An asparagine on one helix of the target, a DNA-binding helix-turn-helix protein, lay at the centre of the site where a nanobody was modelled.

Target sequence: MRQQDFITDGISLKAARINAGFTQKEAAKRLKISETTLLKYERGETYPTVPVIKRIEALYVIPYRKIIFSDP

Starting nanobody: QVQLQESGGGLVQPGGSLRLSCAASGFTFRIIAESWVRQAPGEGREWVSVIYPRVGFIYYVDSVKGRFTIARDNVKNTLYLLMDSLKSDDTAVYYCAKVALSDSGPLPDYWGQGTQVTVSS

A model of the two together, with the target as the first chain:
């Protein structure tokens, strides 16, 4: 009965952050990663580990399977 | 006190149109997502449409694409579902739902009471 139960096309990691109202700096701090690391995730250059994915889901309130990790 | 109130439901013939409204009051939180969810008798809940308000991304379930439109009026703080070309399969109670985030983290989802849509000859 949470939003994760619906079927959608998905949303980019960057869009999820902007939608939750965080700057890269604010998000990186809360995700316990560097801003550079977050930027690389958002550009699709690297992929986050499972612990970071779980923190992303909690922070942005979006299940990871709805997040699109696009190629550069 | 946070409240969501749906309205605009009713009885309509196939091919007809309705506009559902969801008026929100008492929200002081970030809204992550706003949704229309429907439930037909004896069925589970089906997410009809979702909007991510800060980025304007909109999603529809395949069965309503091209017929339904989700829209928001920020001045009235009201979410809409514009329903065209209605079919008997669209008969359901339609709920407005919102996902919110506080400074302290995620909040439980908020749901309205629902509005009945009935499509029949």
């Amino acid at each position: 009965m949470r939003q994760q139960d619906f079927i959608t096309d998905g949303i980019s990691l960057k869009a999820a952050r902007i939608n939750a109202g965080f700057t890269q700096k604010e998000a990186a701090k809360r995700l316990k990663i560097s801003e550079t690391t977050l930027l690389k995730y958002e550009r699709g250059e690297t992929y986050p580990t499972v612990p970071v994915i779980k923190r992303i889901e909690a922070l942005y309130v979006i299940p990871y399977r709805k997040i699109i990790f696009s190629d550069p | 006190q946070v409240q969501l109130q749906e309205s605009g439901g009713g009885l309509v013939q196939p091919g007809g149109s309705l506009r559902l409204s969801c008026a929100a009051s008492g929200f002081t939180f970030r809204i992550i997502a706003e949704s229309w969810v429907r439930q037909a008798p004896g069925e589970g809940r089906e997410w009809v449409s979702v909007i991510y308000p800060r980025v304007g991304f909109i999603y529809y379930v395949d069965s309503v694409k091209g017929r339904f439109t989700i829209a928001r009026d920020n001045v009235k703080n009201t979410l809409y579902l514009l329903m065209d070309s209605l079919k008997s399969d669209d008969t359901a109670v339609y709920y407005c739902a919102k996902v919110a985030l506080s400074d302290s983290g995620p909040l439980p989802d908020y749901w309205g009471q629902g509005t009945q849509v009935t499509v029949s000859s």

This residue, the target's Asn19, was surrounded by the binder's Ile32 from loop CDR1 and Tyr52, Arg54 and Val55 from CDR2, while CDR3 lay against target Phe22 and Val61. All structures here, and the binding outcomes drawn from them, were computed rather than measured. Numbering runs sequentially along each chain, without an antibody scheme. Each variant was made from the working design, the best so far, and compared with it.

L101I+D103Y altered CDR3, where Leu101 lay against target Phe22 and Val61 and Asp103 grazed the target's Arg30. Carrying these changes, the binder was predicted to bind less well than the starting design. No reliable pose emerged. Isoleucine's branch near the backbone or tyrosine's bulk may have disturbed the loop.

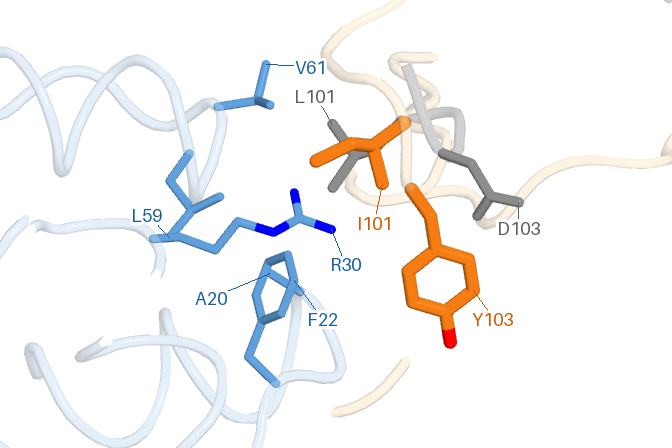
L101I+D103Y, with old side chains in gray, new ones in orange and target residues, including Phe22, Arg30 and Val61, in blue. These views use one predicted model apiece and draw its polar contacts as dashes; the description keeps to bonds found in a majority of the models.

R30Y+Y52W replaced the binder's Arg30 in CDR1, which touched target Phe22 and hydrogen-bonded to the Ala20 backbone, and Tyr52, which met target Ile11, Asn19 and Ile62. The pair probably left binding far weaker, according to the prediction. The variant could not be placed confidently, and tryptophan may have been too broad for the space beside Asn19.

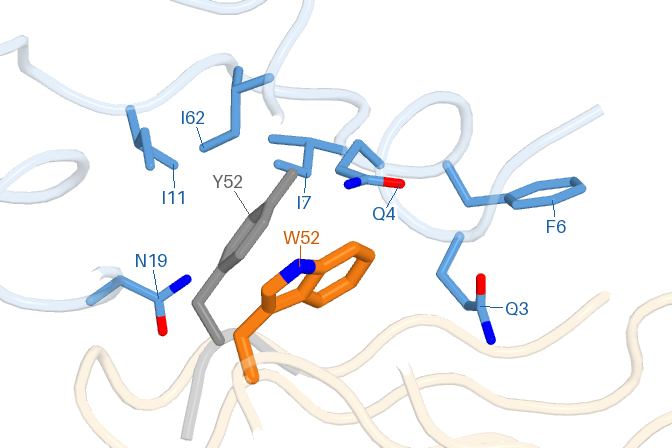
Y52W, shown with target residues including Ile11, Asn19 and Ile62.

Consider I58T+P108F, which changed a CDR2 and a CDR3 residue that had no steady hold on the target. Predicted binding improved greatly, and this became the working design. Thr58 only brushed target Asp9 and Phe108 made no lasting contact, but the pose shifted. Binder Tyr52 gained a hydrogen bond to the backbone of target Val61, binder Ala33 reached the same valine, and binder Arg30 met target Gly21. Some contacts lapsed, including that of framework Trp47 with target Phe6. The benefit seemed indirect, arising from how the loops were seated.

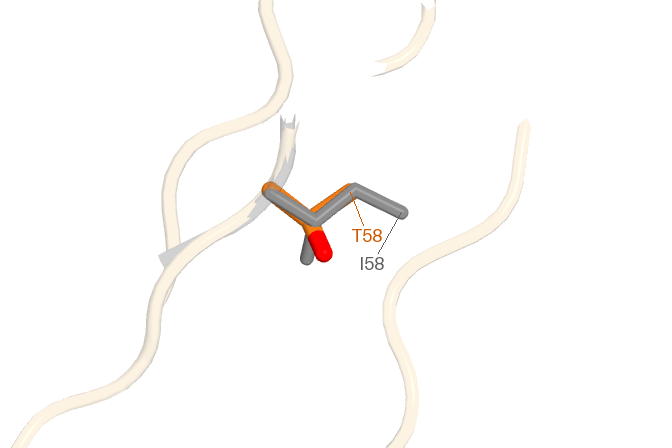
I58T in superimposed binders, with no target residue near enough to draw.

V55L+L101I altered Val55, which rested on target Asn19, and Leu101, which rested on target Phe22. Checked in silico, it looked like a large downgrade, with no dependable pose. Both positions stayed hydrophobic, so shape probably mattered. Ile101 had now appeared in two losses, though never alone.

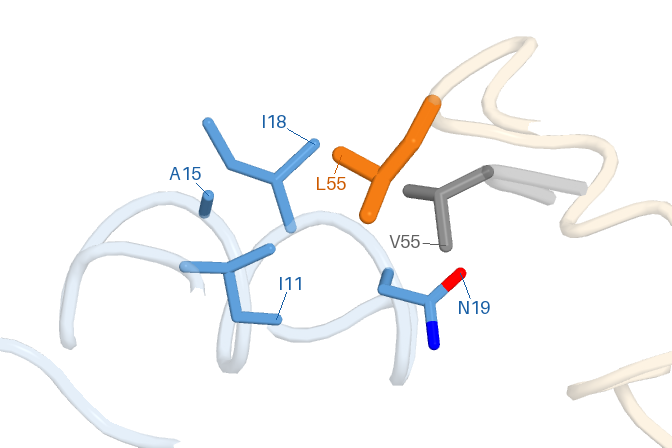
V55L beside target Ile11, Ala15, Ile18 and Asn19.

T58P+D103P put prolines in place of Thr58, which grazed target Asp9, and Asp103, now without steady contact. It was a heavy loss for predicted binding, and the pose was uncertain. Proline restricts the backbone and removes an amide hydrogen, so either change could have distorted the binder without touching the target.

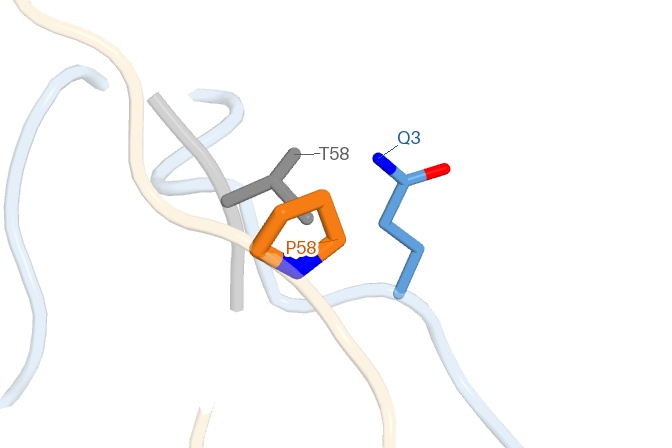
T58P, shown with target Gln3.

Y52E+S102Q replaced Tyr52, which lay among target Asn19, Val61 and Ile62, and CDR3's Ser102, which had no regular partner. The computed call was binding much weakened relative to the working design. No trustworthy pose resulted. Glutamate would have traded an aromatic ring for a charge beside hydrophobic side chains, and could not normally donate a hydrogen bond to the Val61 backbone.

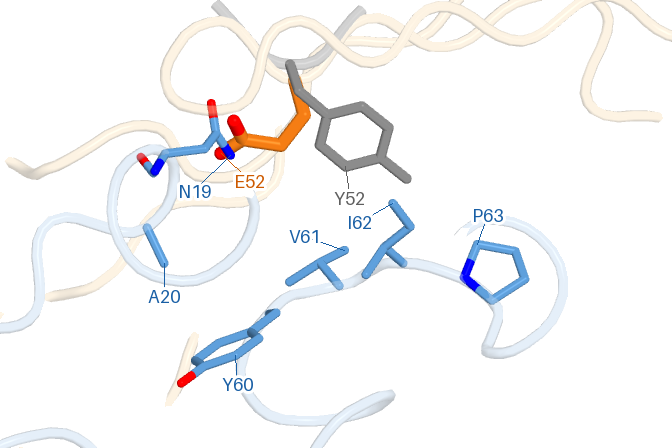
Y52E overlaid on the earlier pose, with target residues including Asn19, Val61 and Ile62.

P106R+F108I changed two CDR3 residues that had no persistent target contact in the working design. With this pair, the binder improved in predicted binding, and both changes were carried forward. Neither Arg106 nor Ile108 engaged the target steadily, so the contacts did not explain the gain.

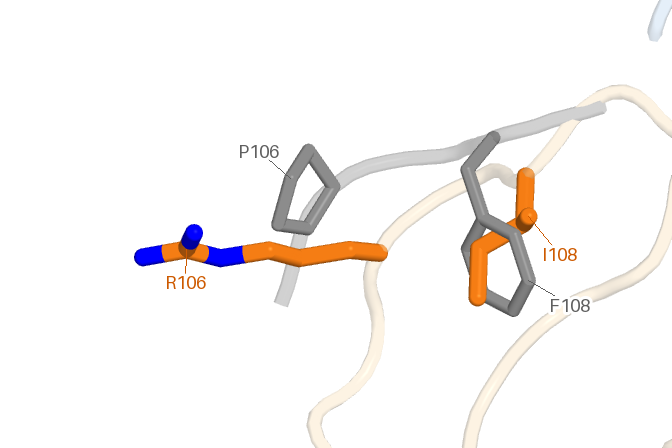
P106R+F108I, with no target residue close enough to show.

I31Q+I32W altered neighbours in CDR1. Ile31 had no steady contact, whereas Ile32 nestled against target Ala20 and Val61 and hydrogen-bonded through its backbone to Asn19. The changes were expected to leave the binder holding on far less tightly. The pose was unresolved, but tryptophan plausibly overfilled the space that isoleucine had occupied.

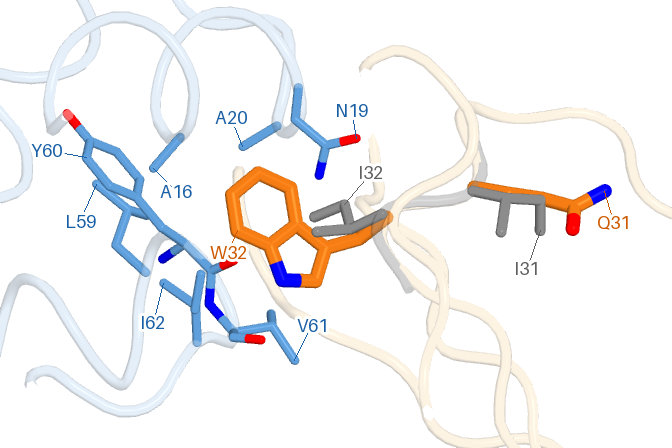
I31Q+I32W overlaid on the earlier pose, near target Asn19, Ala20 and Val61.

Take R30S+I32L, which shortened the binder's Arg30, lying against target Gly21, and reshaped Ile32, lying against target Ala20 and Val61. It worsened predicted binding sharply and gave no reliable pose. Leucine matches isoleucine in size, so the cost may have come from its different branching, from the missing arginine, or from both.

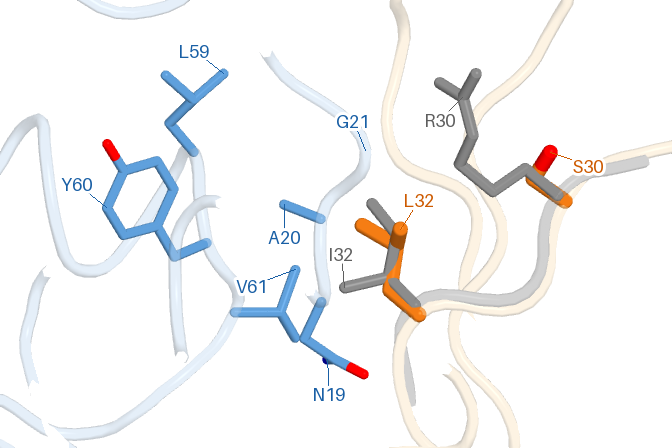
R30S+I32L, with target residues including Ala20, Gly21 and Val61.

I32T+F57V changed Ile32, on target Ala20 and Val61, and CDR2's Phe57, which spread across target Asp9, Gly10, Ile11, Ile62 and Lys66. When modelled, it looked like a major downgrade. In a shifted pose, Thr32 kept the backbone bond to Asn19 and the contact with Ala20 but lost Val61, while Val57 reached only Ile11. Binder Arg30 also left target Gly21. The smaller side chains probably covered too little of the target.

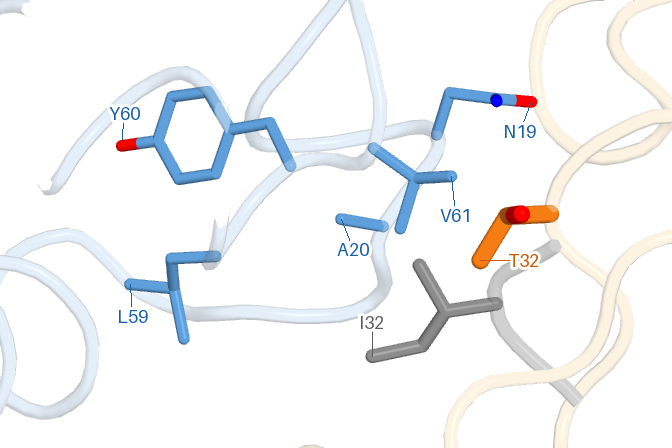
I32T near target Asn19, Ala20 and Val61.

I32W+P53S enlarged Ile32, against the same target Ala20 and Val61, and replaced CDR2's Pro53, which skimmed target Asn19. It was a large loss for computed binding, with no secure placement. A second loss involving Trp32 fitted the idea of crowding, although removing the proline might also have loosened CDR2.

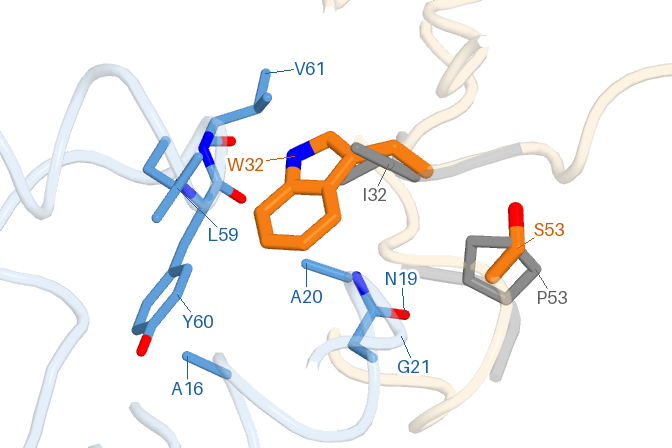
I32W+P53S overlaid on the earlier pose, with target Asn19, Ala20, Gly21 and Val61.

Y59A+L107V trimmed CDR2's Tyr59, which leaned on target Pro63 and Lys66, and CDR3's Leu107, which brushed target Ala58, Leu59 and Val61. The prediction was for far weaker binding. Ala59 now met target Asp9 and Val107 met Val61, in a shifted pose that brought binder Trp47 onto target Phe6 and Ile7. Binder Tyr52 lost both its packing and its hydrogen bond with Val61, suggesting that the Tyr59 ring may have helped orient CDR2.

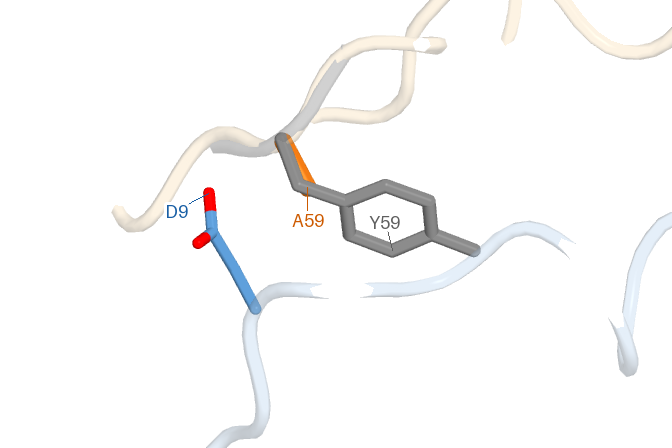
Y59A with target Asp9, the earlier binder superimposed on the variant's pose.

R30G+F57T removed the binder's Arg30 side chain from target Gly21 and the Phe57 ring from the patch around target Ile11 and Ile62. So altered, the binder was severely impaired in predicted binding and had no confidently modelled position. As with valine, a small residue at 57 probably left that patch uncovered, and glycine may have made CDR1 more mobile.

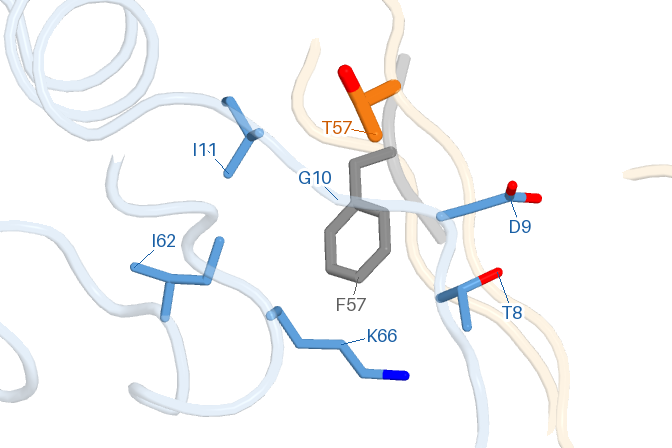
F57T, with target residues including Asp9, Gly10, Ile11, Ile62 and Lys66.

I32V+L107F shortened Ile32, on target Ala20 and Val61, and enlarged Leu107, at the fringe of target Ala58, Leu59 and Val61. By the prediction, this left the binder attached much less tightly. Yet Val32 kept isoleucine's partners, and Phe107 settled against Leu59 and Val61. The contacts offered no clear reason for the loss.

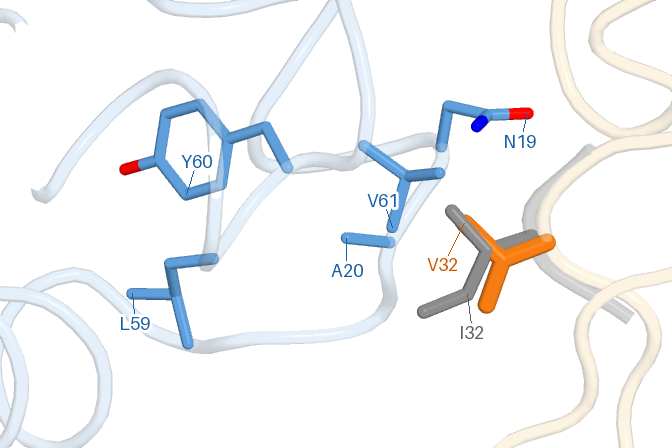
I32V beside target Asn19, Ala20 and Val61.

Consider R30L+Y52F, which took the charge from binder Arg30, beside target Gly21, and the hydroxyl from Tyr52, a residue hydrogen-bonded to the target's Val61 backbone. Predicted binding fell steeply, and no pose was convincing. Phenylalanine keeps the ring but cannot form that bond, which suggested a role for the hydroxyl, though Leu30 could equally have been responsible.

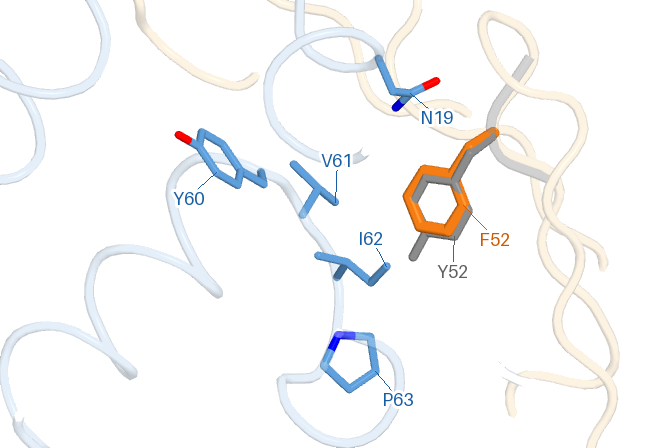
Y52F overlaid on the earlier pose, near target Asn19, Val61 and Ile62.

F29Y+L101R changed CDR1's Phe29, which had no stable contact, and Leu101, which rested on target Phe22. In silico it looked like a wash, and the working design stayed. Tyr29 remained disengaged, while Arg101 kept Phe22 and both touched target Leu59 and hydrogen-bonded to its backbone. Those gains may have been offset, since its positive charge sat near the target's Arg30, which lost a hydrogen bond to the backbone of binder Gly105.

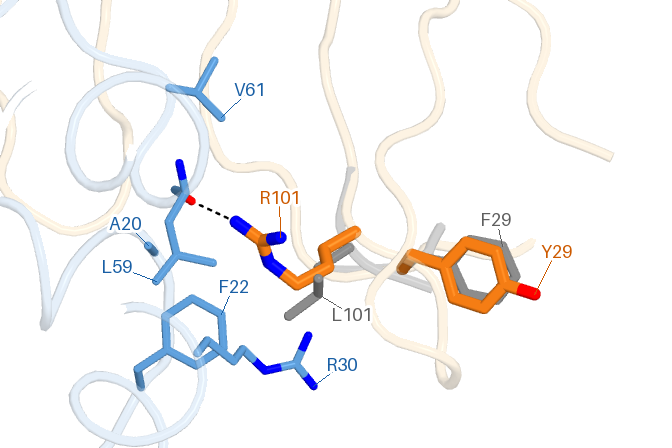
F29Y+L101R, with target residues including Phe22, Arg30 and Leu59.

A33M+T58I enlarged CDR1's Ala33, which just reached target Val61, and restored isoleucine in place of Thr58, by then without steady contact. It was a loss for predicted binding, although Met33 pressed against Val61 and Ile58 grazed target Ile7 and Thr8. This agreed with the earlier gain involving Thr58, without isolating its contribution.

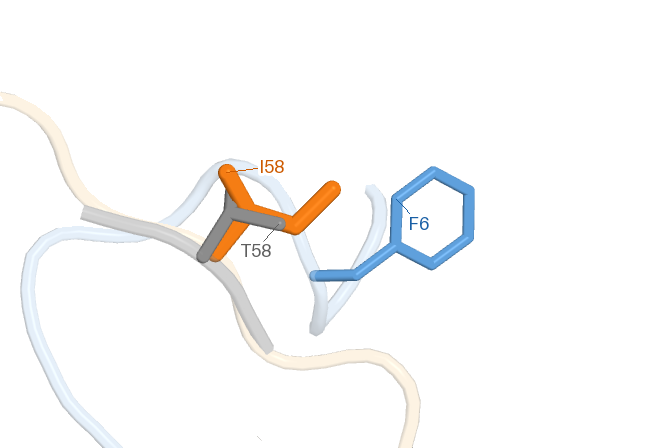
T58I, shown with target Phe6.

D103P+I108F replaced Asp103 and Ile108 in CDR3, neither in sustained contact with the target. The computed verdict was much weaker binding. The new residues made no steady contacts either, so the interface gave no explanation. Pro103 had featured in another large loss and may have strained the loop, but Phe108 also undid part of an earlier gain.

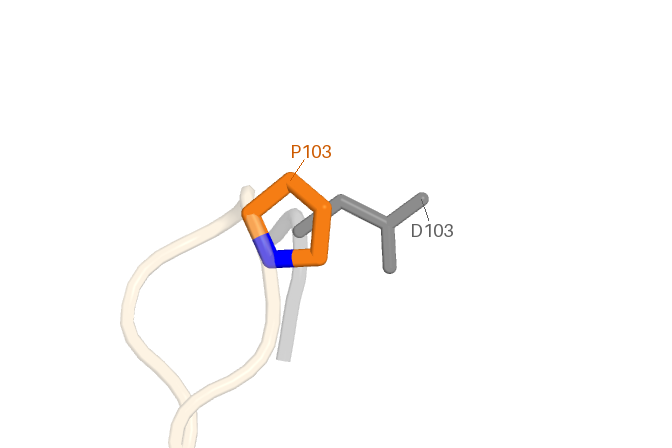
D103P, with no target residue near enough to appear.

The best design overall was the variant made by P106R+F108I, which differed from the start by I58T+P106R+P108I. Its predicted binding was far better than the start's, and its interface was modelled with moderate confidence.

Final sequence: QVQLQESGGGLVQPGGSLRLSCAASGFTFRIIAESWVRQAPGEGREWVSVIYPRVGFTYYVDSVKGRFTIARDNVKNTLYLLMDSLKSDDTAVYYCAKVALSDSGRLIDYWGQGTQVTVSS

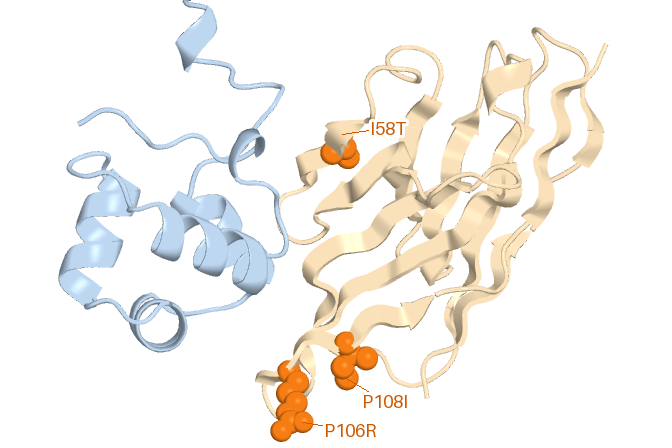
The whole final complex, with the target in pale blue, the binder in pale orange and side chains that differ from the start as orange spheres.

The predictions favored a binder that gripped the target's Asn19 with backbone hydrogen bonds from Ile32 and Arg54, set a compact Val55 beside it, and covered the nearby hydrophobic surface. They favored isoleucine at binder position 32, against target Ala20 and Val61, and tyrosine at 52, offering both a ring and a hydrogen bond to the Val61 backbone. Broad aromatic side chains suited 57 and 59, with Phe57 over target Ile11 and Ile62 and Tyr59 over target Pro63 and Lys66. Binder Arg30 lay against target Gly21, Val99 against target Val61 and Leu101 against target Phe22, where arginine's long side chain also seemed tolerated. Away from steady contact, Thr58, Arg106 and Ile108 were the preferred combination.

Because changes came in pairs, each single preference remained an inference. On that footing, the predictions argued against resizing or reshaping the binder's Ile32, replacing its Arg30 or Tyr52, shrinking the rings at 57 and 59, and putting isoleucine at 101 or proline at 58 or 103.